# Side-chain edits in a nanobody against a Bradyrhizobium winged helix-turn-helix protein

A surface that interleaves charged and nonpolar side chains poses a problem for a binder, which must cover the greasy groups without stranding the charges beside them. The target here, a winged helix-turn-helix domain-containing protein from Bradyrhizobium, offers such a mixture across its strands and loops. All structures and binding outcomes below are computed, and none is a laboratory measurement.

Target sequence: MLRRPRLLAPSVLSLGNVELHLGSNEAVVADTKILLRRREALILGALLMRRDRVITRAALIEEIYGFDDEIESNTLEAQVSRLRKKLLELGGDVEIRSMRGIGYILRLAPPR

Starting nanobody (VHH, 116 residues): QVQLQESGGGLVQAGGSLRLSCVASGRTDGIELNVWFRQAPGKERKFVAAIFRSNTYYAESVKGRFTISRDNAKNTVHLQMNSLKPEDTAVYYCHSDDWYTYKEYWGKGTQVTVSS

The two are predicted to dock like this:
Amino acid sequence: MLRRPRLLAPSVLSLGNVELHLGSNEAVVADTKILLRRREALILGALLMRRDRVITRAALIEEIYGFDDEIESNTLEAQVSRLRKKLLELGGDVEIRSMRGIGYILRLAPPR
Amino acid sequence: QVQLQESGGGLVQAGGSLRLSCVASGRTDGIELNVWFRQAPGKERKFVAAIFRSNTYYAESVKGRFTISRDNAKNTVHLQMNSLKPEDTAVYYCHSDDWYTYKEYWGKGTQVTVSS
């Protein structure tokens, strides 16, 4: 017996005007459909699942790189930077905020 | 603006405990992240622990020994430090930022010295 009622996992994760379609690496940013690179989609998915929580750098690495993957220490930061740029350039109303010494969180962008 | 003031530092023998406090004053309504950093002499400032809303985060070197907590009614963040080691000797800084404006605030620091 489940401890609480549980809905089936959604096929789409979203925050603001950004959607990620699970399983296909397709995202919609401000009504623009794009195909994300595999690791970019994994990063966005991990952030969307934790929309009010910081995901630590270590946890994010574990989720997007397999145990057997070899990783340079700055590879995650490059992938996050690439994803952040895509979200901004397409007019996404979210931002990936770096939390000094901890990790990352996805949030609605501050008013401009 | 926000002012942060640490307290609770001091001299303690290895194996002992200290409890640090950080009191925030001023306009604190945008402050949702509170962080402790520490800086040993001649070293860079290093992350120790953080609390974001109700979630806590720890550097690997302090997990199981340190506990961060927050009392929102008093605008106070605590760092309970148990099983202290000489390696924990540092100035401990309270840090926060406004979630919406990104403005950062730092306390002046409190010295913790752990003797062997």
């Amino acid at each position: 017996m489940l401890r609480r009622p549980r809905l089936l996992a959604p096929s789409v994760l979203s925050l603001g005007n950004v959607e990620l379609h699970l399983g296909s690496n397709e995202a919609v940013v401000a009504d623009t459909k794009i195909l994300l690179r595999r690791r970019e989609a994994l990063i966005l998915g991990a952030l969307l699942m934790r929309r009010d929580r910081v995901i630590t750098r270590a946890a994010l690495i574990e989720e997007i790189y397999g145990f057997d993957d070899e990783i340079e220490s700055n590879t995650l930061e490059a992938q996050v930077s690439r994803l952040r740029k895509k979200l901004l350039e397409l007019g996404g109303d979210v931002e990936i905020r770096s939390m000094r010494g901890i990790g990352y969180i996805l949030r609605l962008a501050p008013p401009r | 603006q926000v002012q942060l003031q640490e307290s609770g530092g001091g001299l303690v023998q290895a194996g002992g405990s200290l409890r640090l406090s950080c009191v925030a004053s001023g306009r604190t309504d945008g402050i949702e992240l509170n962080v402790w950093f520490r800086q040993a002499p001649g070293k860079e400032r290093k992350f120790v622990a953080a609390i974001f809303r109700s979630n806590t985060y720890y550097a690997e070197s302090v997990k199981g020994r340190f506990t961060i907590s927050r009392d929102n009614a008093k605008n106070t963040v605590h760092l309970q430090m148990n099983s202290l080691k000489p390696e924990d000797t540092a100035v401990y800084y309270c840090h926060s930022d406004d979630w919406y404006t990104y403005k950062e605030y730092w306390g002046k620091g409190t010295q913790v010295t752990v003797s062997s």

Numbering is sequential along each chain and follows no antibody scheme. Edits always refer to the binder. Each candidate is built on, and compared with, the reference, meaning the best design so far. The first reference is the starting nanobody, which has no reliably modelled position on the target.

## The CDR2 and CDR3 loops

The first candidate, F52Y+D97L, adds a hydroxyl to a CDR2 ring and replaces a CDR3 acid with leucine. Neither original residue has contacts that can be assigned. For this variant, the interface with the target is predicted to bind worse. Its placement is also uncertain, and the loss cannot be divided between the edits.

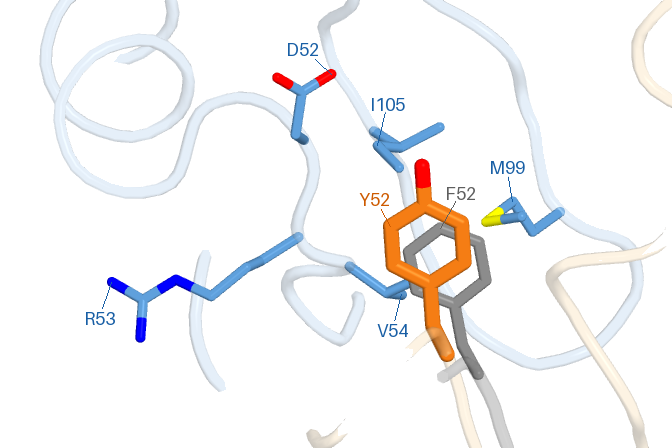
F52Y near target D52, R53, V54, M99 and I105, with the old side chain gray, the new one orange and target residues blue, as in all close-ups. Throughout, dashed lines are the polar contacts of just the one model drawn; the description keeps to bonds found in a majority of the models.

The next candidate carries F52Y alone, again with no known partners for the phenylalanine. After this edit, the binder is expected to lose affinity relative to the reference. The hydroxyl is thus unfavorable by itself, although without a settled pose no contact explains why.

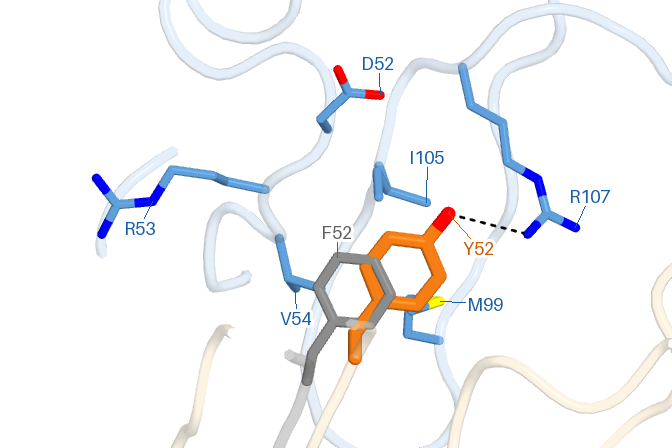
F52Y with target D52, R53, V54, M99, I105 and R107.

Y57N exchanges a CDR2 tyrosine, whose contacts are undefined, for a small amide. Should it be adopted, the target is predicted to be held more weakly. The complex remains unresolved, so the loss of useful aromatic surface is only a possible reason.

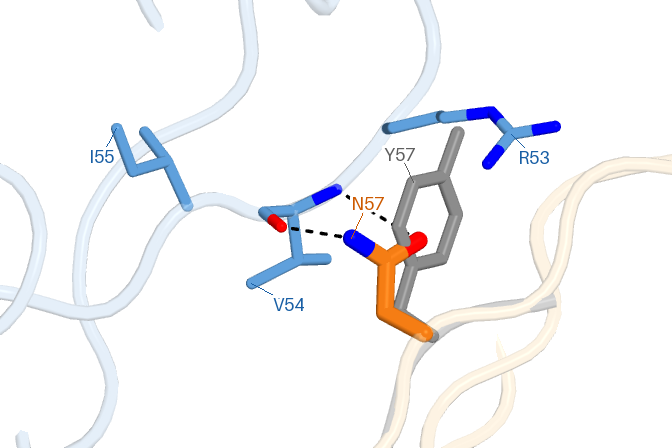
Y57N with target R53, V54 and I55, the old binder superposed on the new pose.

R53N removes a positive charge from CDR2, at another position with no established partner. The modelled interface of this variant binds worse. Less positive charge might seem to suit an arginine-rich target, but no trustworthy pose emerges to account for the result.

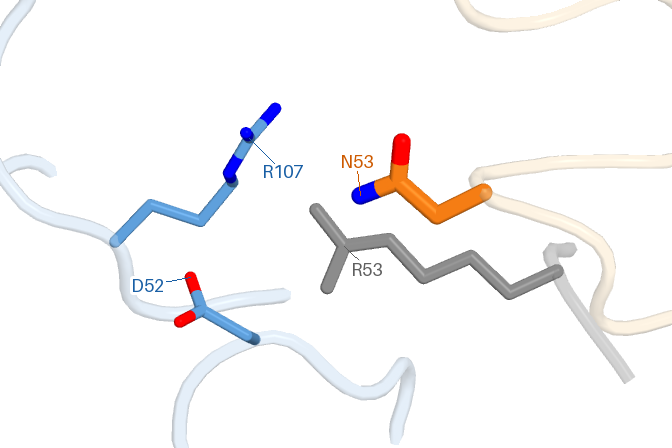
R53N with target D52 and R107.

F52G+Y100A strips an aromatic ring from each of CDR2 and CDR3, neither with assignable contacts. After these edits, the binder shows a computed loss in affinity. It still has no dependable placement, and either deletion could be responsible. The starting nanobody remains the reference.

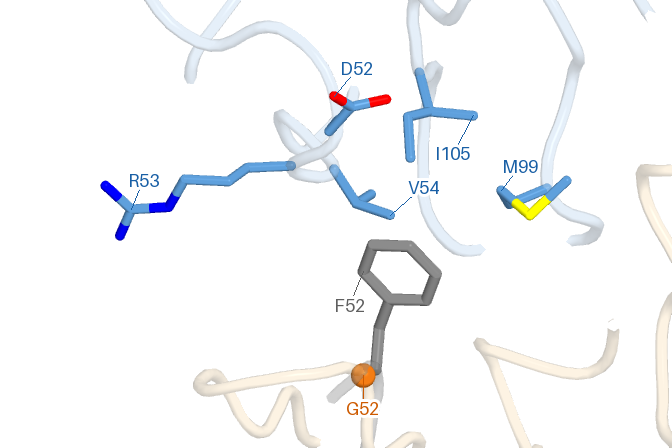
F52G with target D52, R53, V54, M99 and I105.

## CDR1 and its neighboring loops

L33Y replaces a CDR1 leucine, likewise without defined contacts, with a larger aromatic residue. Should it be adopted, the target is predicted to be held more tightly. A credible pose now appears, in which binder Y33 lies against target M99 and I102 and hydrogen-bonds to the backbone of target R100. Tyrosine probably suits this spot because its ring covers nonpolar side chains while its hydroxyl can reach the adjoining loop. L33Y enters the reference.

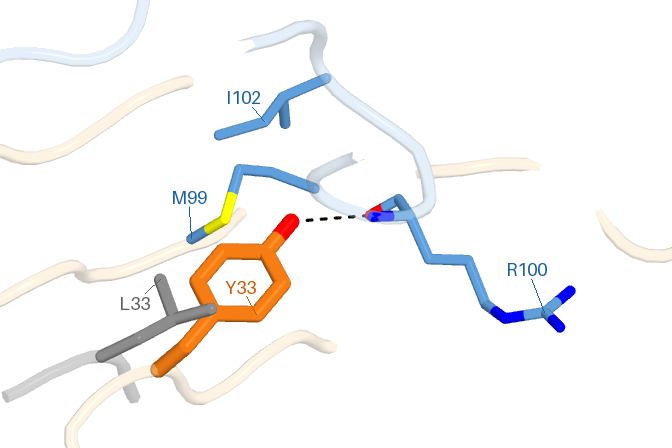
L33Y with target M99, R100 and I102.

D98E lengthens a CDR3 acid by one methylene. The original aspartate makes a backbone hydrogen bond with target R97. For the D98E variant, the interface is predicted to bind better. Glutamate keeps that bond, and binder Y57 gains a hydrogen bond to the backbone of target V54. The edited side chain finds no new partner, so the benefit may be indirect, perhaps through loop conformation. D98E is carried forward.

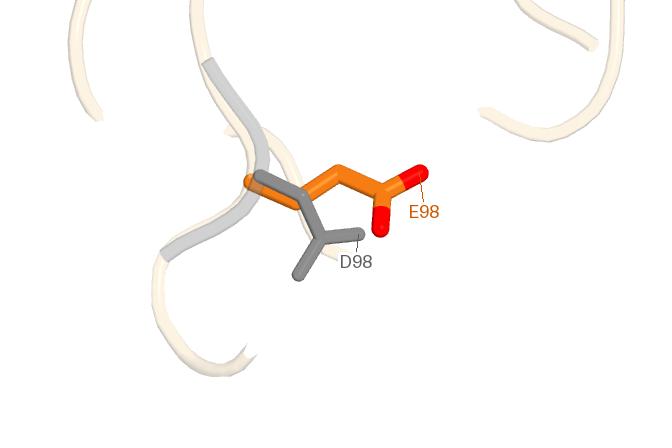
D98E, with no target residue close enough to be drawn.

Y33L restores leucine where tyrosine touches target M99, I102 and the R100 backbone. After this edit, the binder is expected to show a large loss in affinity. Leucine retains only the M99 contact. Packing is also lost between binder F37 and target G101, binder Y57 and target I102, and binder H95 and target R100. This spread suggests that the tyrosine helps seat the surrounding interface.

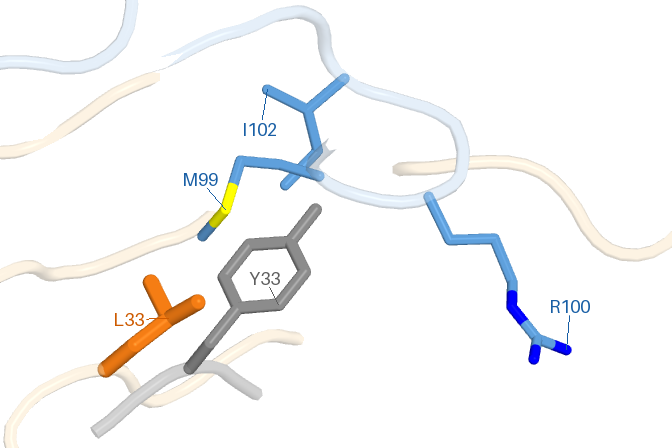
Y33L with target M99, R100 and I102.

V35A trims a CDR1 valine that only grazes target R100. Should it be adopted, the target is predicted to be held about equally tightly. Alanine makes no persistent contact, binder F37 leaves target G101, and binder Y57 loses its hydrogen bond to target V54. These interactions appear dispensable here, which also cautions against crediting the Y57 bond for the earlier gain. The reference keeps valine.

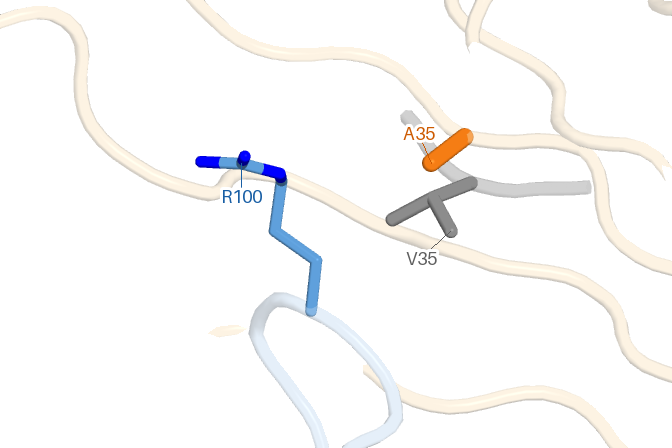
V35A with target R100.

N55G removes a CDR2 side chain that lightly brushes target D52 and R53. For this variant, the modelled interface binds far worse. The binder no longer has a reliable pose, a change that such faint contacts do not explain. Glycine allows much more backbone freedom and may unsettle the shape of CDR2.

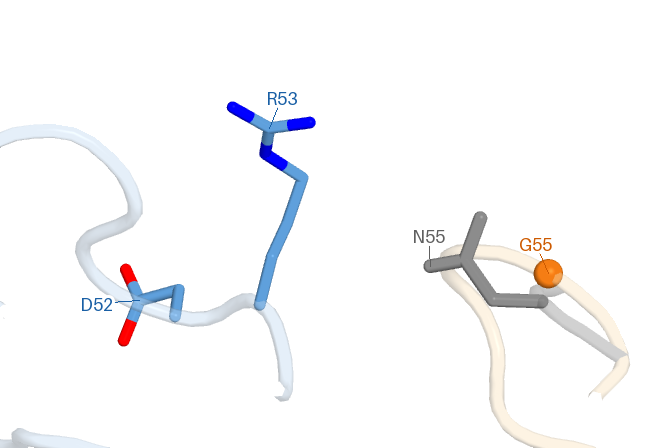
N55G with target D52 and R53.

Y33M puts a flexible, nonpolar chain in place of the tyrosine that meets target M99, I102 and the R100 backbone. After this edit, computed affinity falls steeply. Like leucine, methionine reaches only target M99, and new packing between binder Y102 and target R107 does not compensate. Hydrophobicity alone seems insufficient at binder position 33, though these edits do not separate the value of the ring from that of the hydroxyl.

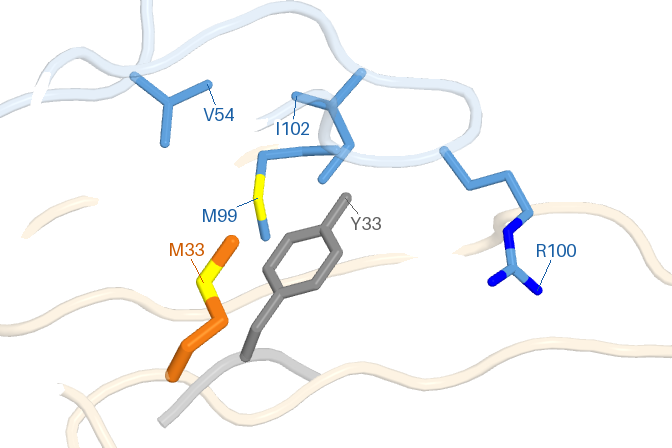
Y33M with target V54, M99, R100 and I102.

V35T+E98M makes the CDR1 valine near target R100 more polar and replaces the CDR3 glutamate that shares a backbone hydrogen bond with target R97. Should both be adopted, the target is predicted to be held much more weakly. Binder T35 has no lasting contact, and binder M98 merely skims R97. Binder H95 loses target R100, while binder Y102 shifts its packing from target R97 to P110. The tolerance of V35A points tentatively to E98M, but threonine is not tested alone.

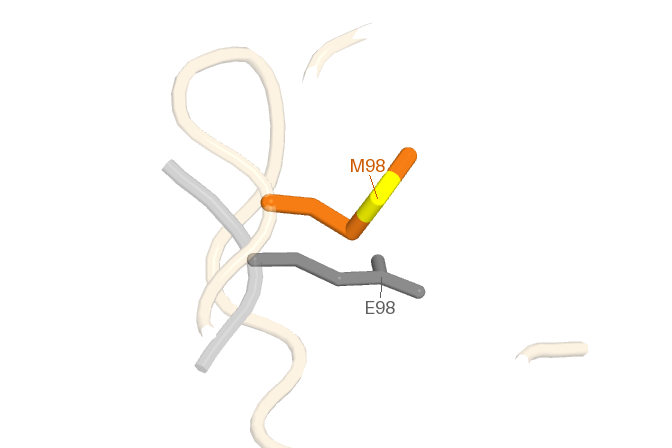
E98M, with no target residue near enough to appear.

## CDR3 and the target's charged residues

H95W enlarges a CDR3 histidine that rests against target R100. For this variant, the interface is predicted to bind worse. Tryptophan makes no stable target contact, and both the packing of binder F37 on target G101 and the backbone bond of binder E98 to target R97 disappear. Binder Y102 gains packing and a hydrogen bond with target R107. The fused rings may be too bulky for this position, displacing CDR3.

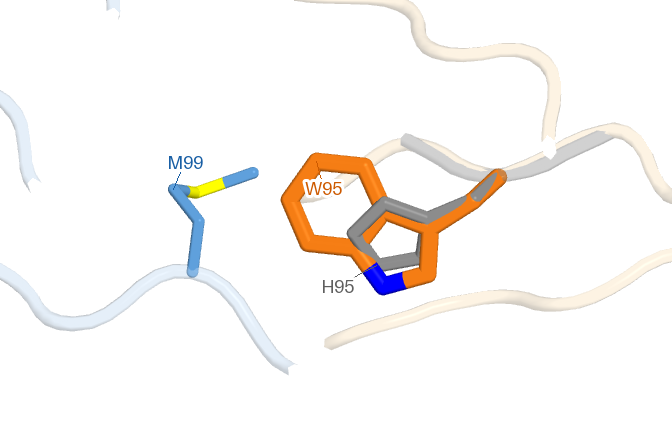
H95W with target M99, the old binder superposed on the new pose.

R53I+D97Y replaces a CDR2 arginine at the fringe of target D52 and a CDR3 aspartate that forms a salt bridge with target R97. After these edits, the binder is expected to suffer a large loss in affinity. Its pose becomes uncertain. Tyrosine cannot supply the negative charge for the bridge, which is a plausible cause, but R53I may contribute, since R53N is also unfavorable in the starting design.

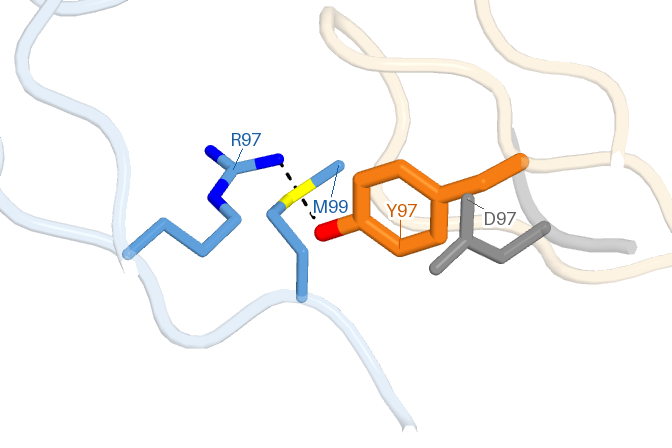
D97Y with target R97 and M99.

Y33V+D97L places aliphatic residues at two binder positions: the tyrosine against target M99, I102 and R100, and the aspartate paired with target R97. Should they be adopted, the predicted hold on the target is far weaker. No dependable pose remains. Other replacements of Y33 are very costly by themselves, so this candidate cannot establish how much the salt bridge is worth.

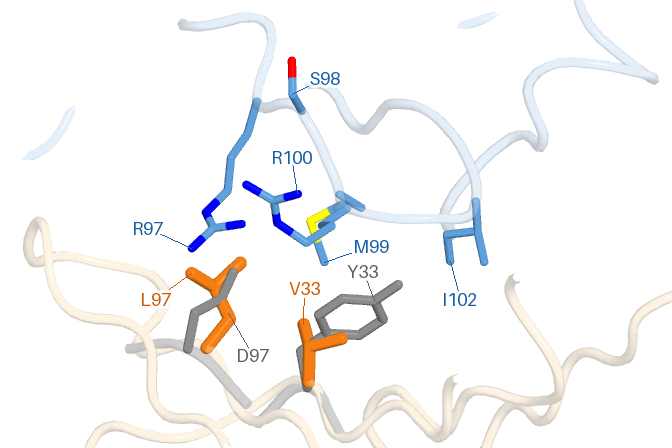
Y33V+D97L with target R97, S98, M99, R100 and I102, the variant superposed on the earlier design's pose.

H95Y+Y102K alters two CDR3 residues. The histidine lies against target R100, while the tyrosine hydrogen-bonds to target E95 and leans on target R97. For this variant, the interface is predicted to bind far better. Binder Y95 keeps the R100 contact, and binder K102 forms a salt bridge with E95 while still packing against R97. Binder Y100 also gains a backbone hydrogen bond with target R107.

Lysine plausibly suits the site by pairing its charge with target E95, despite the like charge of target R107 nearby. A single tyrosine ring may also fit against target R100 where tryptophan does not. Neither edit is isolated, and both enter the reference.

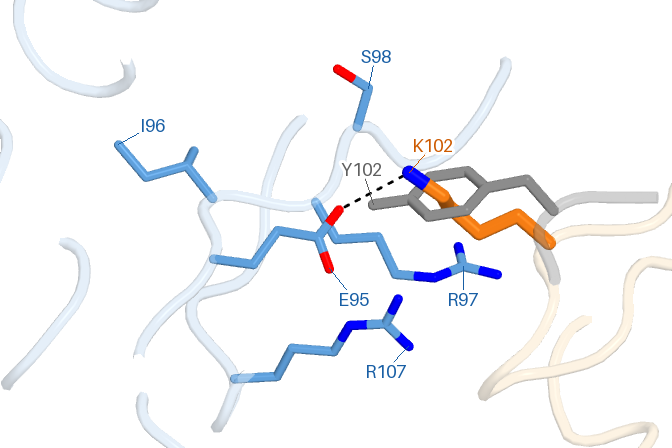
Y102K with target E95, I96, R97, S98 and R107.

Y33L+K102Y reverts the tyrosine that touches target M99, I102 and R100, together with the lysine that pairs with target E95 and lies along R97. After these edits, the binder shows a large predicted loss in affinity. Leucine again meets only M99. Binder Y102 keeps the R97 packing but offers E95 a hydrogen bond in place of a salt bridge. Since Y33L alone is very damaging in an earlier reference, the lysine's contribution remains unresolved.

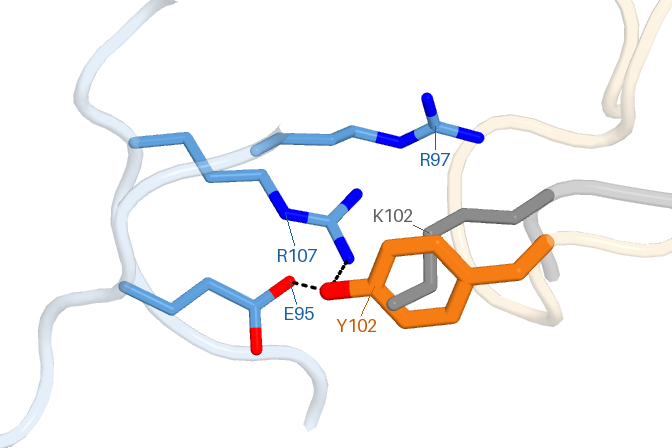
K102Y with target E95, R97 and R107.

## Positions in CDR2 and CDR1

F52I substitutes a branched aliphatic side chain for the CDR2 ring that covers target V54, M99 and I105. Should it be adopted, the target is expected to be held much more weakly. Isoleucine makes only glancing contact with V54 and M99 and misses I105, and binder E98 loses its backbone bond to target R97. The patch seems to need a broad, flat, nonpolar group. The earlier loss with tyrosine is consistent with a hydroxyl being unwelcome there.

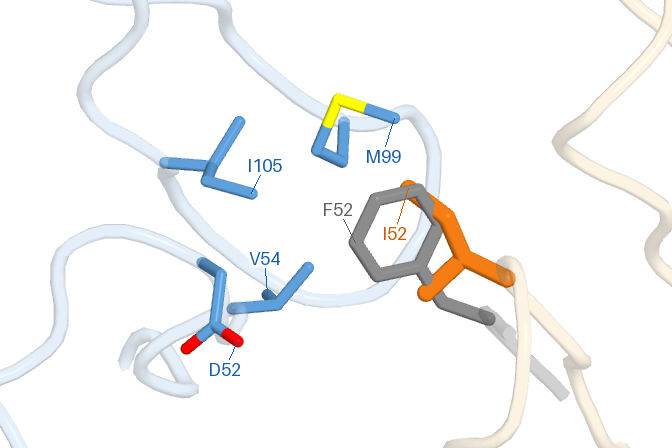
F52I with target D52, V54, M99 and I105.

D29S removes a negative charge from a CDR1 position with no persistent target contact. For this variant, the modelled interface binds about as well as that of the reference. Serine does not engage the target either, which probably explains the indifference. The reference keeps aspartate.

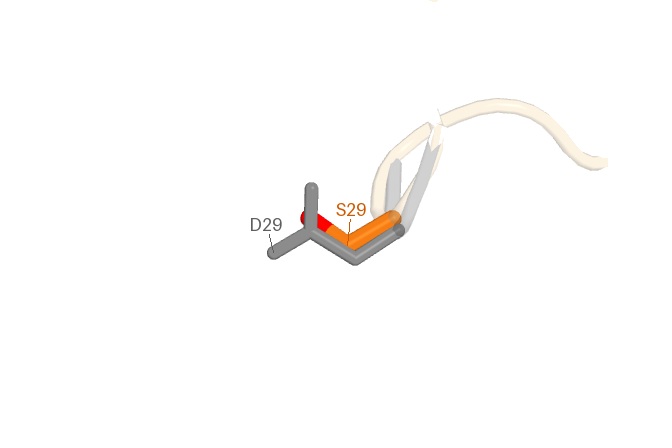
D29S, with no target residue close enough to be drawn.

## The assembled interface

The best design overall carries L33Y+H95Y+D98E+Y102K. It has a confidently modelled interface and is predicted to bind far better than the starting nanobody.

Final sequence: QVQLQESGGGLVQAGGSLRLSCVASGRTDGIEYNVWFRQAPGKERKFVAAIFRSNTYYAESVKGRFTISRDNAKNTVHLQMNSLKPEDTAVYYCYSDEWYTKKEYWGKGTQVTVSS

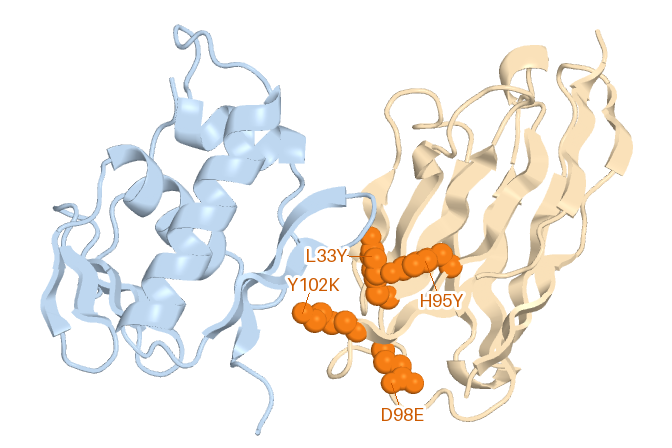
The whole final complex, with the target pale blue, the binder pale orange and side chains that differ from the start as orange spheres.

The predictions favor aromatic cover over the target's nonpolar residues. The clearest preferences are for tyrosine at binder position 33, spanning target M99 and I102 and bonding to the R100 backbone, and for phenylalanine at binder position 52, over target V54, M99 and I105. Binder Y57 extends this cover across target V54, T56 and I102, with binder F47 and A50 also meeting I102. Binder W99, never edited, lies against target R97, M99, I105 and R107 and makes backbone hydrogen bonds with both arginines.

Around this core, the favored design matches charges. Binder D97 pairs with target R97, binder E104 with target R100, and binder K102 with target E95, although no candidate isolates any one of these bridges. Binder Y95, F37 and W106 pack against target R100. Glutamate is preferred to aspartate at binder position 98, apparently for indirect reasons.

The predictions argue against aliphatic replacements at binder positions 33 and 52, tryptophan at 95 and glycine at 55. They also caution, less directly, against giving up the acids at 97 and 98. Serine at 29 and alanine at 35 are tolerated without benefit. Overall, they favor well-fitted rings on the target's nonpolar patch, bordered by backbone hydrogen bonds and complementary charges.